User: The target is a YdhG-like domain-containing protein from Bacteroidota.

Target sequence: MERTKPESTDQYIAGYPDDVQKLLSQIRAAIRKAAPDAEEVISYGIPAFHYKGYYLIYFAGYKNHVSVYPAPRENVEFKEQLSLYKGGKGTVQFPIDKPLPLTLITRIVKFRMKENEARADKKKK

Starting minibinder: PSEKEMFEARIEELLARLFPEERRISEGKLARMLAEARGKGTLESILMAQTIMIDYLEDKLEQQQ

Modelled complex:
């Protein structure tokens, strides 16, 4: 994390070494492709996306990994594949020295979009 | 124990291992994250901030080696 809160995802990513910037940019692009209507913001000092009135996905860079939040580790559709990666409840850590599982990341984003849509539909009434 | 209490205990453990005397710097960033989460007004927001805090603190601990 940077010493000061970044004003944008661009500024956040620019604060990392080139190899980490590449991975963060890949995560950002995968989210934008899956959720083109989501608003990109900074929350908790890291990049986040807001969709249908709720937060969708956060992501962050670290020295030896990048992470996505929330990781649905208890969900049966994700449990086996997520077990391949380090992280606690709600986190998944992707090593910086290996390719990102962009299909998995996209599946997580789409799962979260459906959750937000259901919450937004319920709140209308 | 609740999920919030479990996350609090983990955060306290990580802080004790990382910063026995220098917690002030890490506490400043963590305090700002918690303040932001409290401003959103939901348990979900607090749990998300704590999830991110734990990942951050675990990374810091790994860097000590």
């Amino acid at each position: 994390m940077e010493r000061t809160k970044p004003e944008s995802t661009d500024q956040y990513i620019a604060g990392y070494p080139d190899d980490v910037q590449k991975l963060l940019s890949q995560i950002r692009a995968a989210i934008r492709k899956a959720a083109p209507d989501a608003e990109e913001v900074i929350s908790y000092g890291i990049p986040a996306f807001h969709y249908k009135g709720y937060y969708l996905i956060y992501f962050a860079g670290y020295k030896n990994h990048v992470s996505v939040y929330p990781a649905p580790r208890e969900n049966v559709e994700f449990k086996e594949q997520l077990s391949l990666y380090k992280g606690g409840k709600g986190t998944v850590q992707f090593p910086i020295d290996k390719p990102l599982p962009l299909t998995l990341i996209t599946r997580i984003v789409k799962f979260r979009m459906k959750e937000n849509e259901a919450r937004a539909d319920k709140k209308k009434k | 124990p609740s999920e919030k209490e479990m996350f609090e205990a983990r955060i306290e453990e990580l802080l004790a291992r990382l910063f026995p005397e220098e917690r002030r710097i890490s506490e400043g960033k963590l305090a700002r994250m918690l303040a932001e989460a409290r401003g959103k007004g939901t348990l979900e927001s607090i749990l998300m901030a704590q999830t991110i805090m734990i990942d951050y603190l675990e990374d810091k601990l790994e860097q000590q080696q």

Expert: All structures and binding effects discussed here are predicted, and none is measured.

User: What happens with the binder edits A37G, Y56F and E62A?

Expert: This variant ranks far worse than its parent, the starting design. In the parent, A37 rests against target Y44, Y56 meets target Y62, and E62 grazes target N64. The variant has no reliable placement on the target. Glycine may loosen helix 2 while removing a methyl group from the interface, but the loss of the Y56 hydroxyl or the E62 charge could also matter.

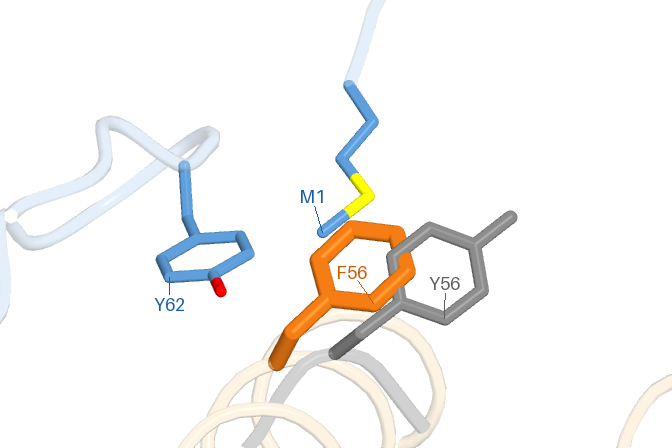
Y56F is overlaid on the parent's pose near target M1 and Y62, with the old side chain gray, the new one orange and target residues blue. Here and below, any dashes link polar atoms that lie close in one sampled model; some don't hold up in repeat predictions, and the text doesn't count them.

User: What about M33K with E62T?

Expert: The pair is expected to reduce affinity sharply. K33 still lies against target Y44, as methionine does, while T62 loses the faint contact with target N64. Binder E3, K40 and I52 also lose their packing against target K89, Y55 and Y58, respectively. A charged lysine may be a poorer neighbor for the tyrosine ring than a nonpolar methionine.

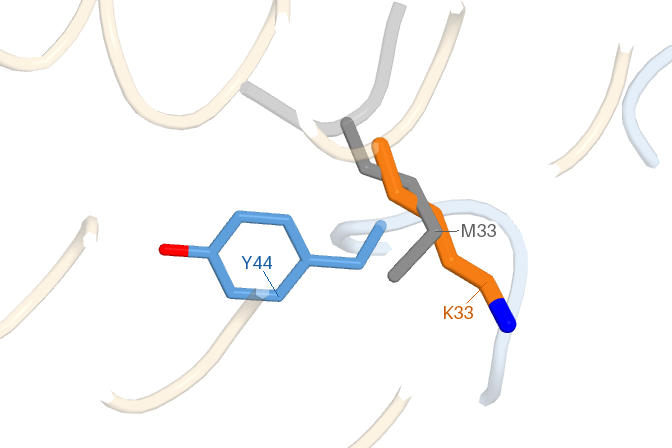
M33K is shown beside target Y44.

User: How do E36A, D55E and D59E fare?

Expert: By the model, this variant is much less likely to bind, and its position is uncertain. The parent's E36 hydrogen-bonds to target S43 and the Y44 backbone, which an alanine side chain cannot do. Binder D55 bonds to target S67, Y69 and Q93, and D59 sits against target Y62 and H65. Lengthening both aspartates keeps their charge but may spoil their fit.

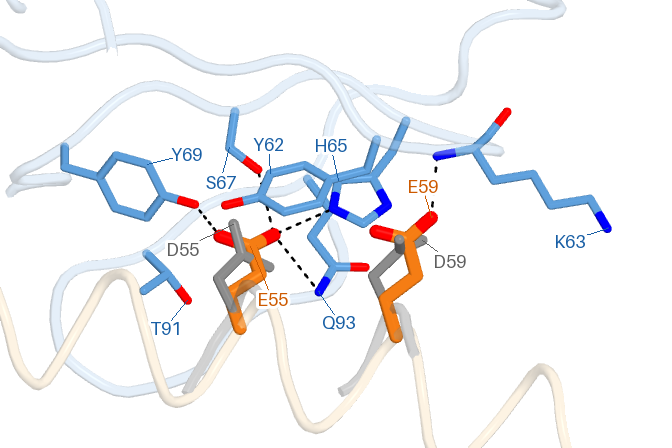
D55E and D59E appear with target Y62, H65, S67, Y69 and Q93.

User: And T51D with Q63E?

Expert: They rank far worse, with no dependable bound structure. In the parent, T51 lies against target G90 and Q63 against target K63. Glycine allows a close approach, so an aspartate there may have to shed water without gaining a good partner for its charge.

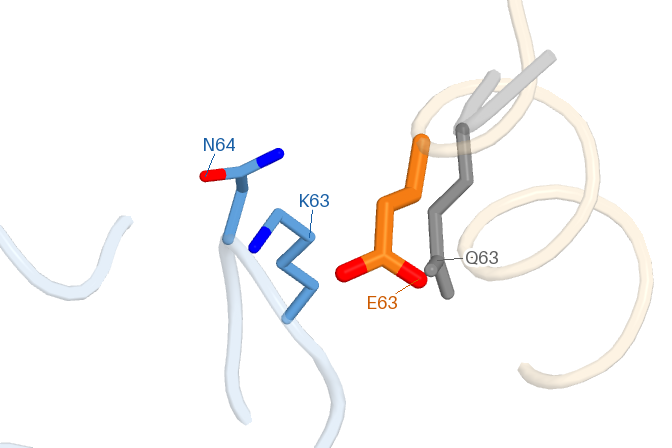
Q63E is laid onto the parent's pose beside target K63 and N64.

User: What do M33F, D59Y and E62P do?

Expert: Together they are expected to reduce affinity greatly. The parent's M33 touches target Y44, D59 touches target Y62 and H65, and E62 skims target N64. The variant's contacts cannot be assigned. Proline probably disturbs helix 3 because it lacks a backbone hydrogen-bond donor, though the new rings may also crowd the interface.

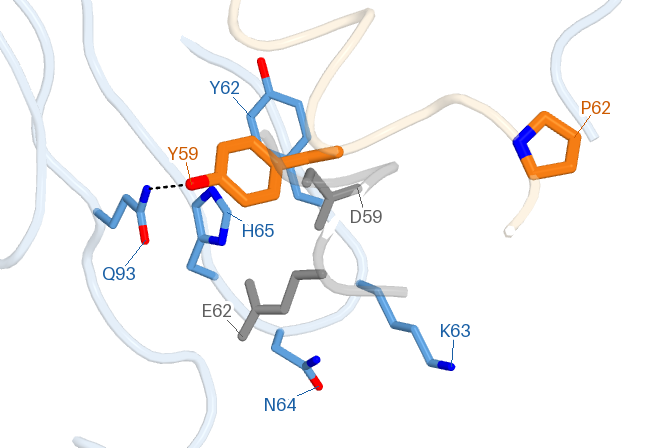
D59Y and E62P are drawn with target Y62, K63, N64 and H65.

User: Suppose the edits are T51E and D59L.

Expert: That variant ranks far worse. E51 keeps the contact with target G90, and L59 keeps those with target Y62 and H65. Binder E44 even gains a salt bridge to target R112. However, binder E3, Y56 and Q63 stop packing against target K89, Y62 and K63, respectively, which suggests a looser fit. As with T51D, an acid may be unwelcome at position 51.

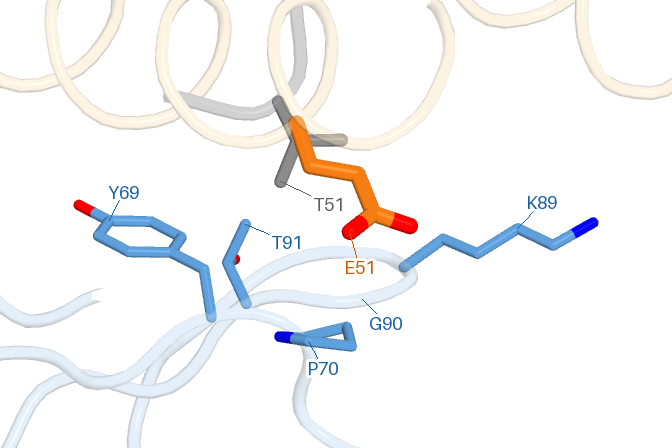
T51E is shown among target Y69, P70, K89, G90 and T91.

User: What comes of A49D and D55H?

Expert: Binding becomes much less likely, by the model, and no clear arrangement emerges. A49D puts a charge where the parent has a methyl group against target Y44. D55H replaces the compact carboxylate that bonds to target S67, Y69 and Q93 with a bulkier ring. Either could account for the decline.

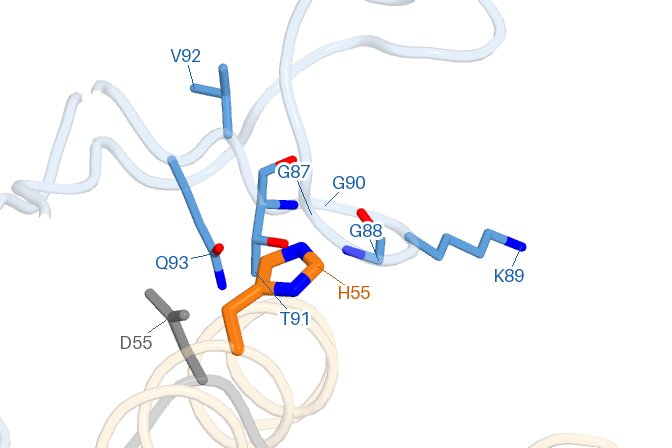
D55H is superimposed on the parent's pose near the target stretch from G87 to Q93.

User: How about E44Y and Q63D?

Expert: These rank far worse and leave the binder's placement unresolved. Tyrosine cannot reproduce the salt bridge from binder E44 to target R119, and aspartate has less reach than the glutamine that meets target K63. The missing charge pair is a plausible cause, though it is not tested alone.

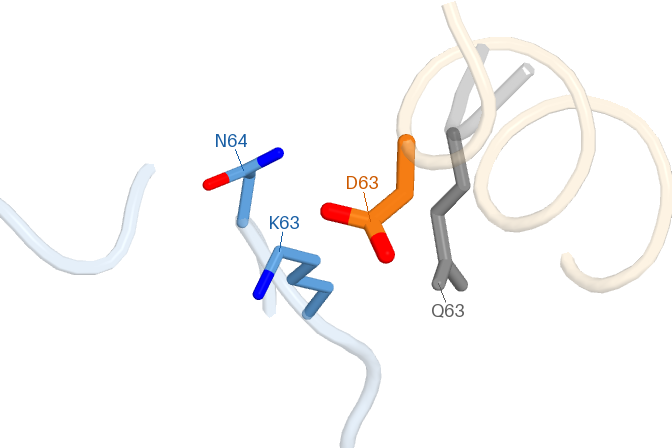
Q63D is overlaid on the parent's pose next to target K63 and N64.

User: What is the effect of E3V, K40H and M48I?

Expert: Expected affinity is about unchanged, and the parent is kept. V3 touches target K89 without the former salt bridge. H40 gives up a hydrogen bond to target S43 but lies against both Y44 and Y55. I48 retains target Y58 and P70 while leaving Y44.

Elsewhere, binder E44 pairs with target R112 but nears the like-charged E115. Binder D59 trades its contact with target H65 for a bond to the K63 backbone, and binder Y56 leaves target Y62. The edited positions may be tolerant, or the gains and losses may cancel.

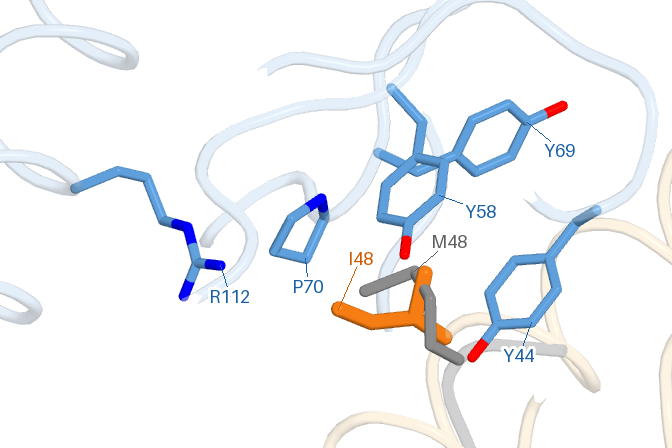
M48I appears with target Y44, Y58, Y69, P70 and R112.

User: And F7M, D55W and E62Q?

Expert: This combination ranks far worse. The binder shifts, and M7 loses phenylalanine's contact with target K89. W55 exchanges aspartate's hydrogen-bond network for contacts with target Y69, P70, G90 and T91 and a bond to the K89 backbone. Q62 now bonds to target Q93, but binder E36 loses its bond to target S43. Tryptophan may be too large for the aspartate's site, forcing an arrangement whose new contacts do not repay the losses.

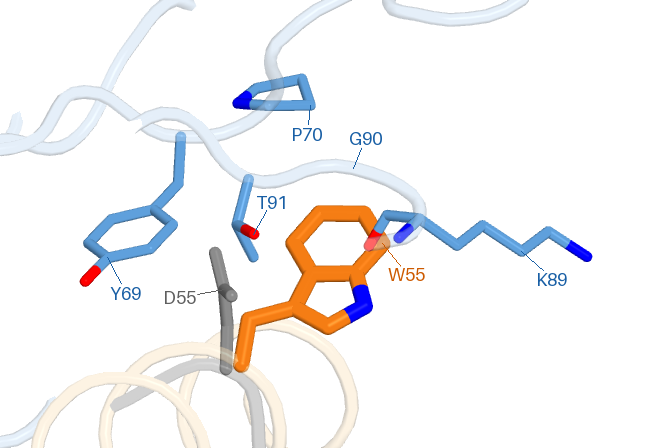
D55W is shown near target Y69, P70, K89, G90 and T91, with the parent laid onto the variant's pose.

User: Where do K29L, A37L and E44S lead?

Expert: The model makes this variant far less likely to bind and cannot place it reliably. The parent's K29 only brushes target E2, so the other edits are likelier causes. Leucine may overfill the space A37 occupies beside target Y44, and serine cannot form the salt bridge to target R119.

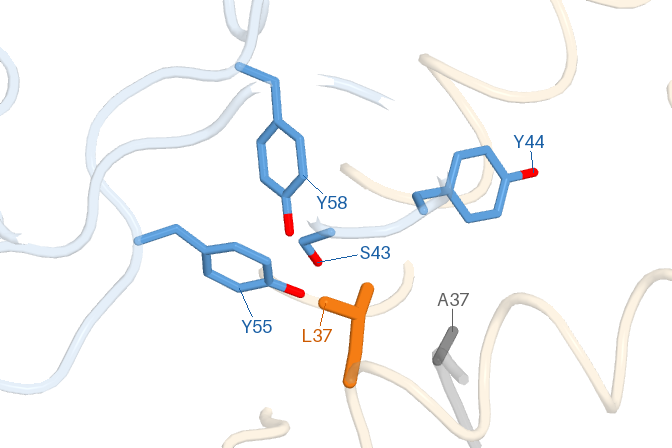
A37L is drawn with target S43, Y44, Y55 and Y58.

User: What about E36R with D59P?

Expert: They are expected to reduce affinity steeply, and no trustworthy complex results. Arginine reverses the charge of a side chain that hydrogen-bonds to target S43 and the Y44 backbone, and it cannot accept such bonds as glutamate does. Proline may also distort helix 3 where D59 meets target Y62 and H65.

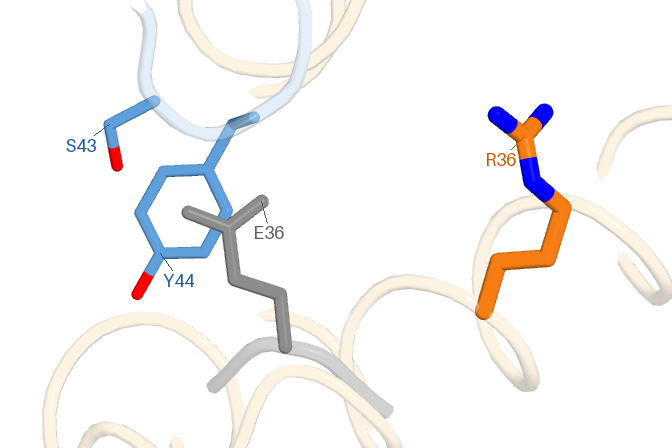
E36R is laid onto the parent's pose beside target S43 and Y44.

User: How do F7L and A49V compare with the parent?

Expert: They are expected to enhance affinity, and this variant becomes the parent. L7 gives up phenylalanine's contact with target K89, while V49 stays against target Y44 with a larger nonpolar side chain. Binder D59 gains a bond to the backbone of target K63 and leaves H65, and binder M48 leaves target Y44. These mixed changes do not clearly explain the gain or show which edit supplies it.

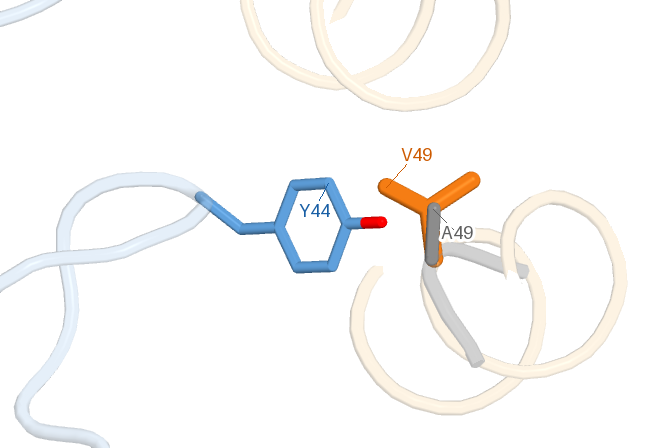
A49V is shown next to target Y44.

User: What do E3D, I52Y and D59F do to this parent?

Expert: The result ranks far worse, with no credible binding position. The parent's I52 nestles among target Y44, I46, Y58 and Y69, a hydrophobic patch where tyrosine may be too bulky. E3D also shortens the side chain paired with target K89, and D59F removes the carboxylate at a position bonded to the backbone of target K63.

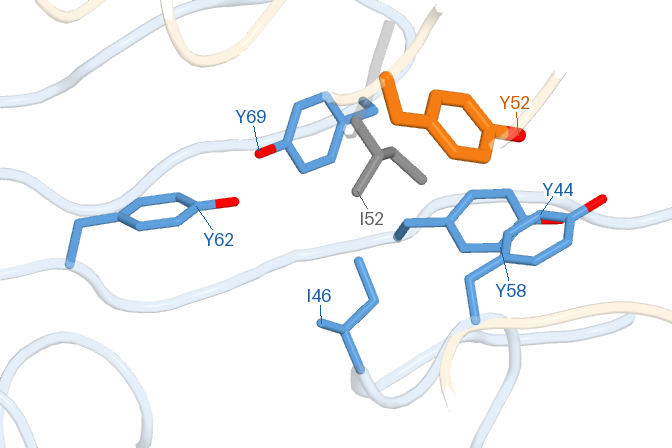
I52Y is overlaid on the parent's pose among target Y44, I46, Y58, Y62 and Y69.

User: And K40L, S45I and D59Q?

Expert: By the model, binding is much less likely, and the new contacts are uncertain. In the parent, K40 hydrogen-bonds to target S43 and Y44 and lies along Y55, S45 just reaches target Y44, and D59 bonds to the backbone of target K63. Leucine lacks lysine's polar tip, branched isoleucine may crowd the target's tyrosine, and glutamine changes both reach and charge.

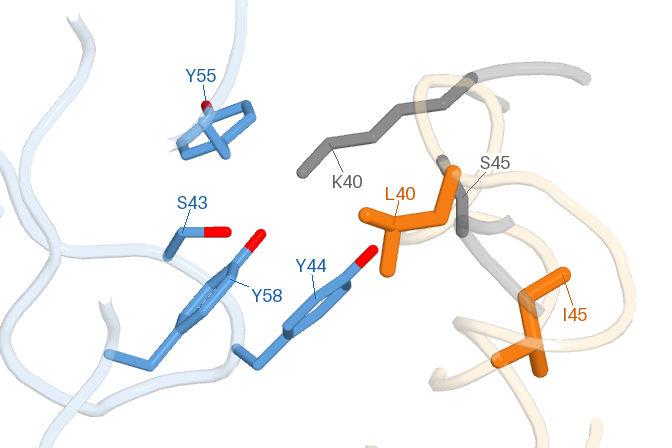
K40L and S45I are superimposed on the parent's pose near target S43, Y44, Y55 and Y58.

User: What happens with E36D and E44T?

Expert: A large reduction in affinity is expected. D36 still touches target Y44 but loses the hydrogen bonds to that residue's backbone and to target S43. T44 only grazes target R119, with no salt bridge. Binder M33 also loses its contact with target Y44, and binder K40 its bond there. The lost bonds suggest that position 36 needs glutamate's length as well as its charge.

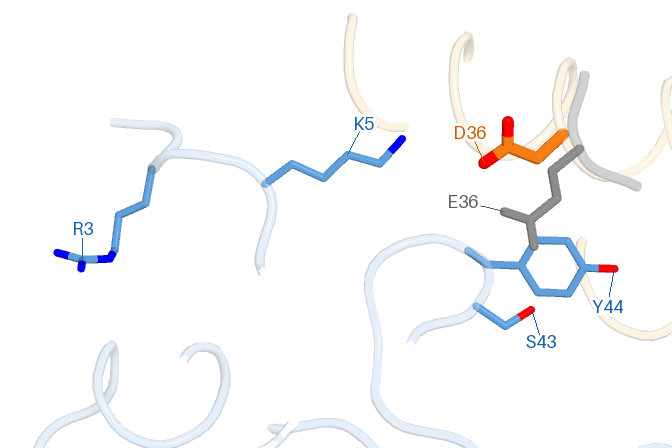
E36D appears with target R3, K5, S43 and Y44.

User: How do E27M, S45A and V49A fare?

Expert: This variant ranks far better, and its edits are kept. A45 makes a backbone hydrogen bond to target Y44, which the parent's serine hardly reaches. A49 stays against that tyrosine, and binder M48 regains it, while binder E3 loses packing against target K89 but keeps the salt bridge. Position 27 has no steady target contact before or after.

Alanine favors helices more than serine or valine does, so it may steady helix 3. Yet the starting design also has A49 and the backbone bond, so the restored contacts alone do not explain the gain, and no single edit can take the credit.

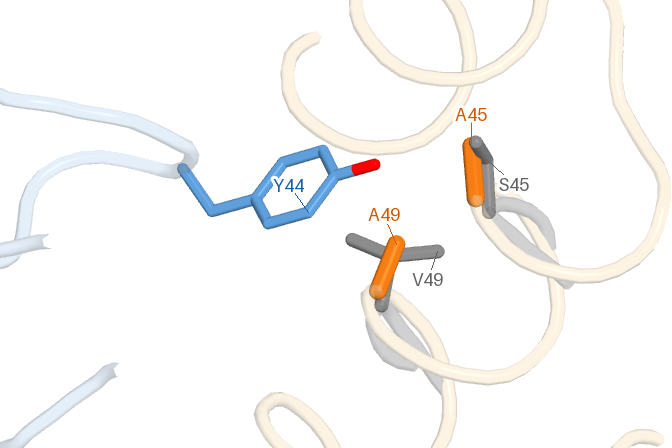
V49A and S45A are shown beside target Y44.

User: Which design ranks best overall?

Expert: The best carries F7L, E27M and S45A, with position 49 back at alanine. It ranks far better than the start, and its interface is predicted with confidence.

Final sequence: PSEKEMLEARIEELLARLFPEERRISMGKLARMLAEARGKGTLEAILMAQTIMIDYLEDKLEQQQ

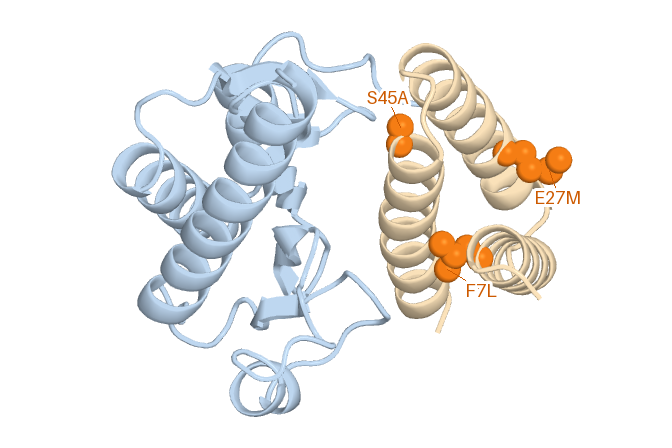
The whole final complex shows the target in pale blue and the binder in pale orange, with side chains that differ from the start as orange spheres.

User: What does this target want from a binder?

Expert: The predictions favor enclosing target Y44 with nonpolar binder residues: small alanines at 37, 45 and 49, methionines at 33 and 48, and I52, which also reaches target I46, Y58 and Y69. Valine appears acceptable at 49, and positions 3, 40 and 48 show some latitude.

They also favor acids of a particular reach. Binder E36 bonds to target S43 and the Y44 backbone, binder D55 to target H65, S67, Y69 and Q93, and binder D59 to the backbone of target K63. Binder E44 pairs with target R119.

Because every variant combines edits, the cautions are inferences. The predictions disfavor replacing those acids, even by swapping aspartate and glutamate. They also weigh against charge at 33, 49 or 51, bulk at 37, 45 or 52, and glycine or proline within the contacting helices.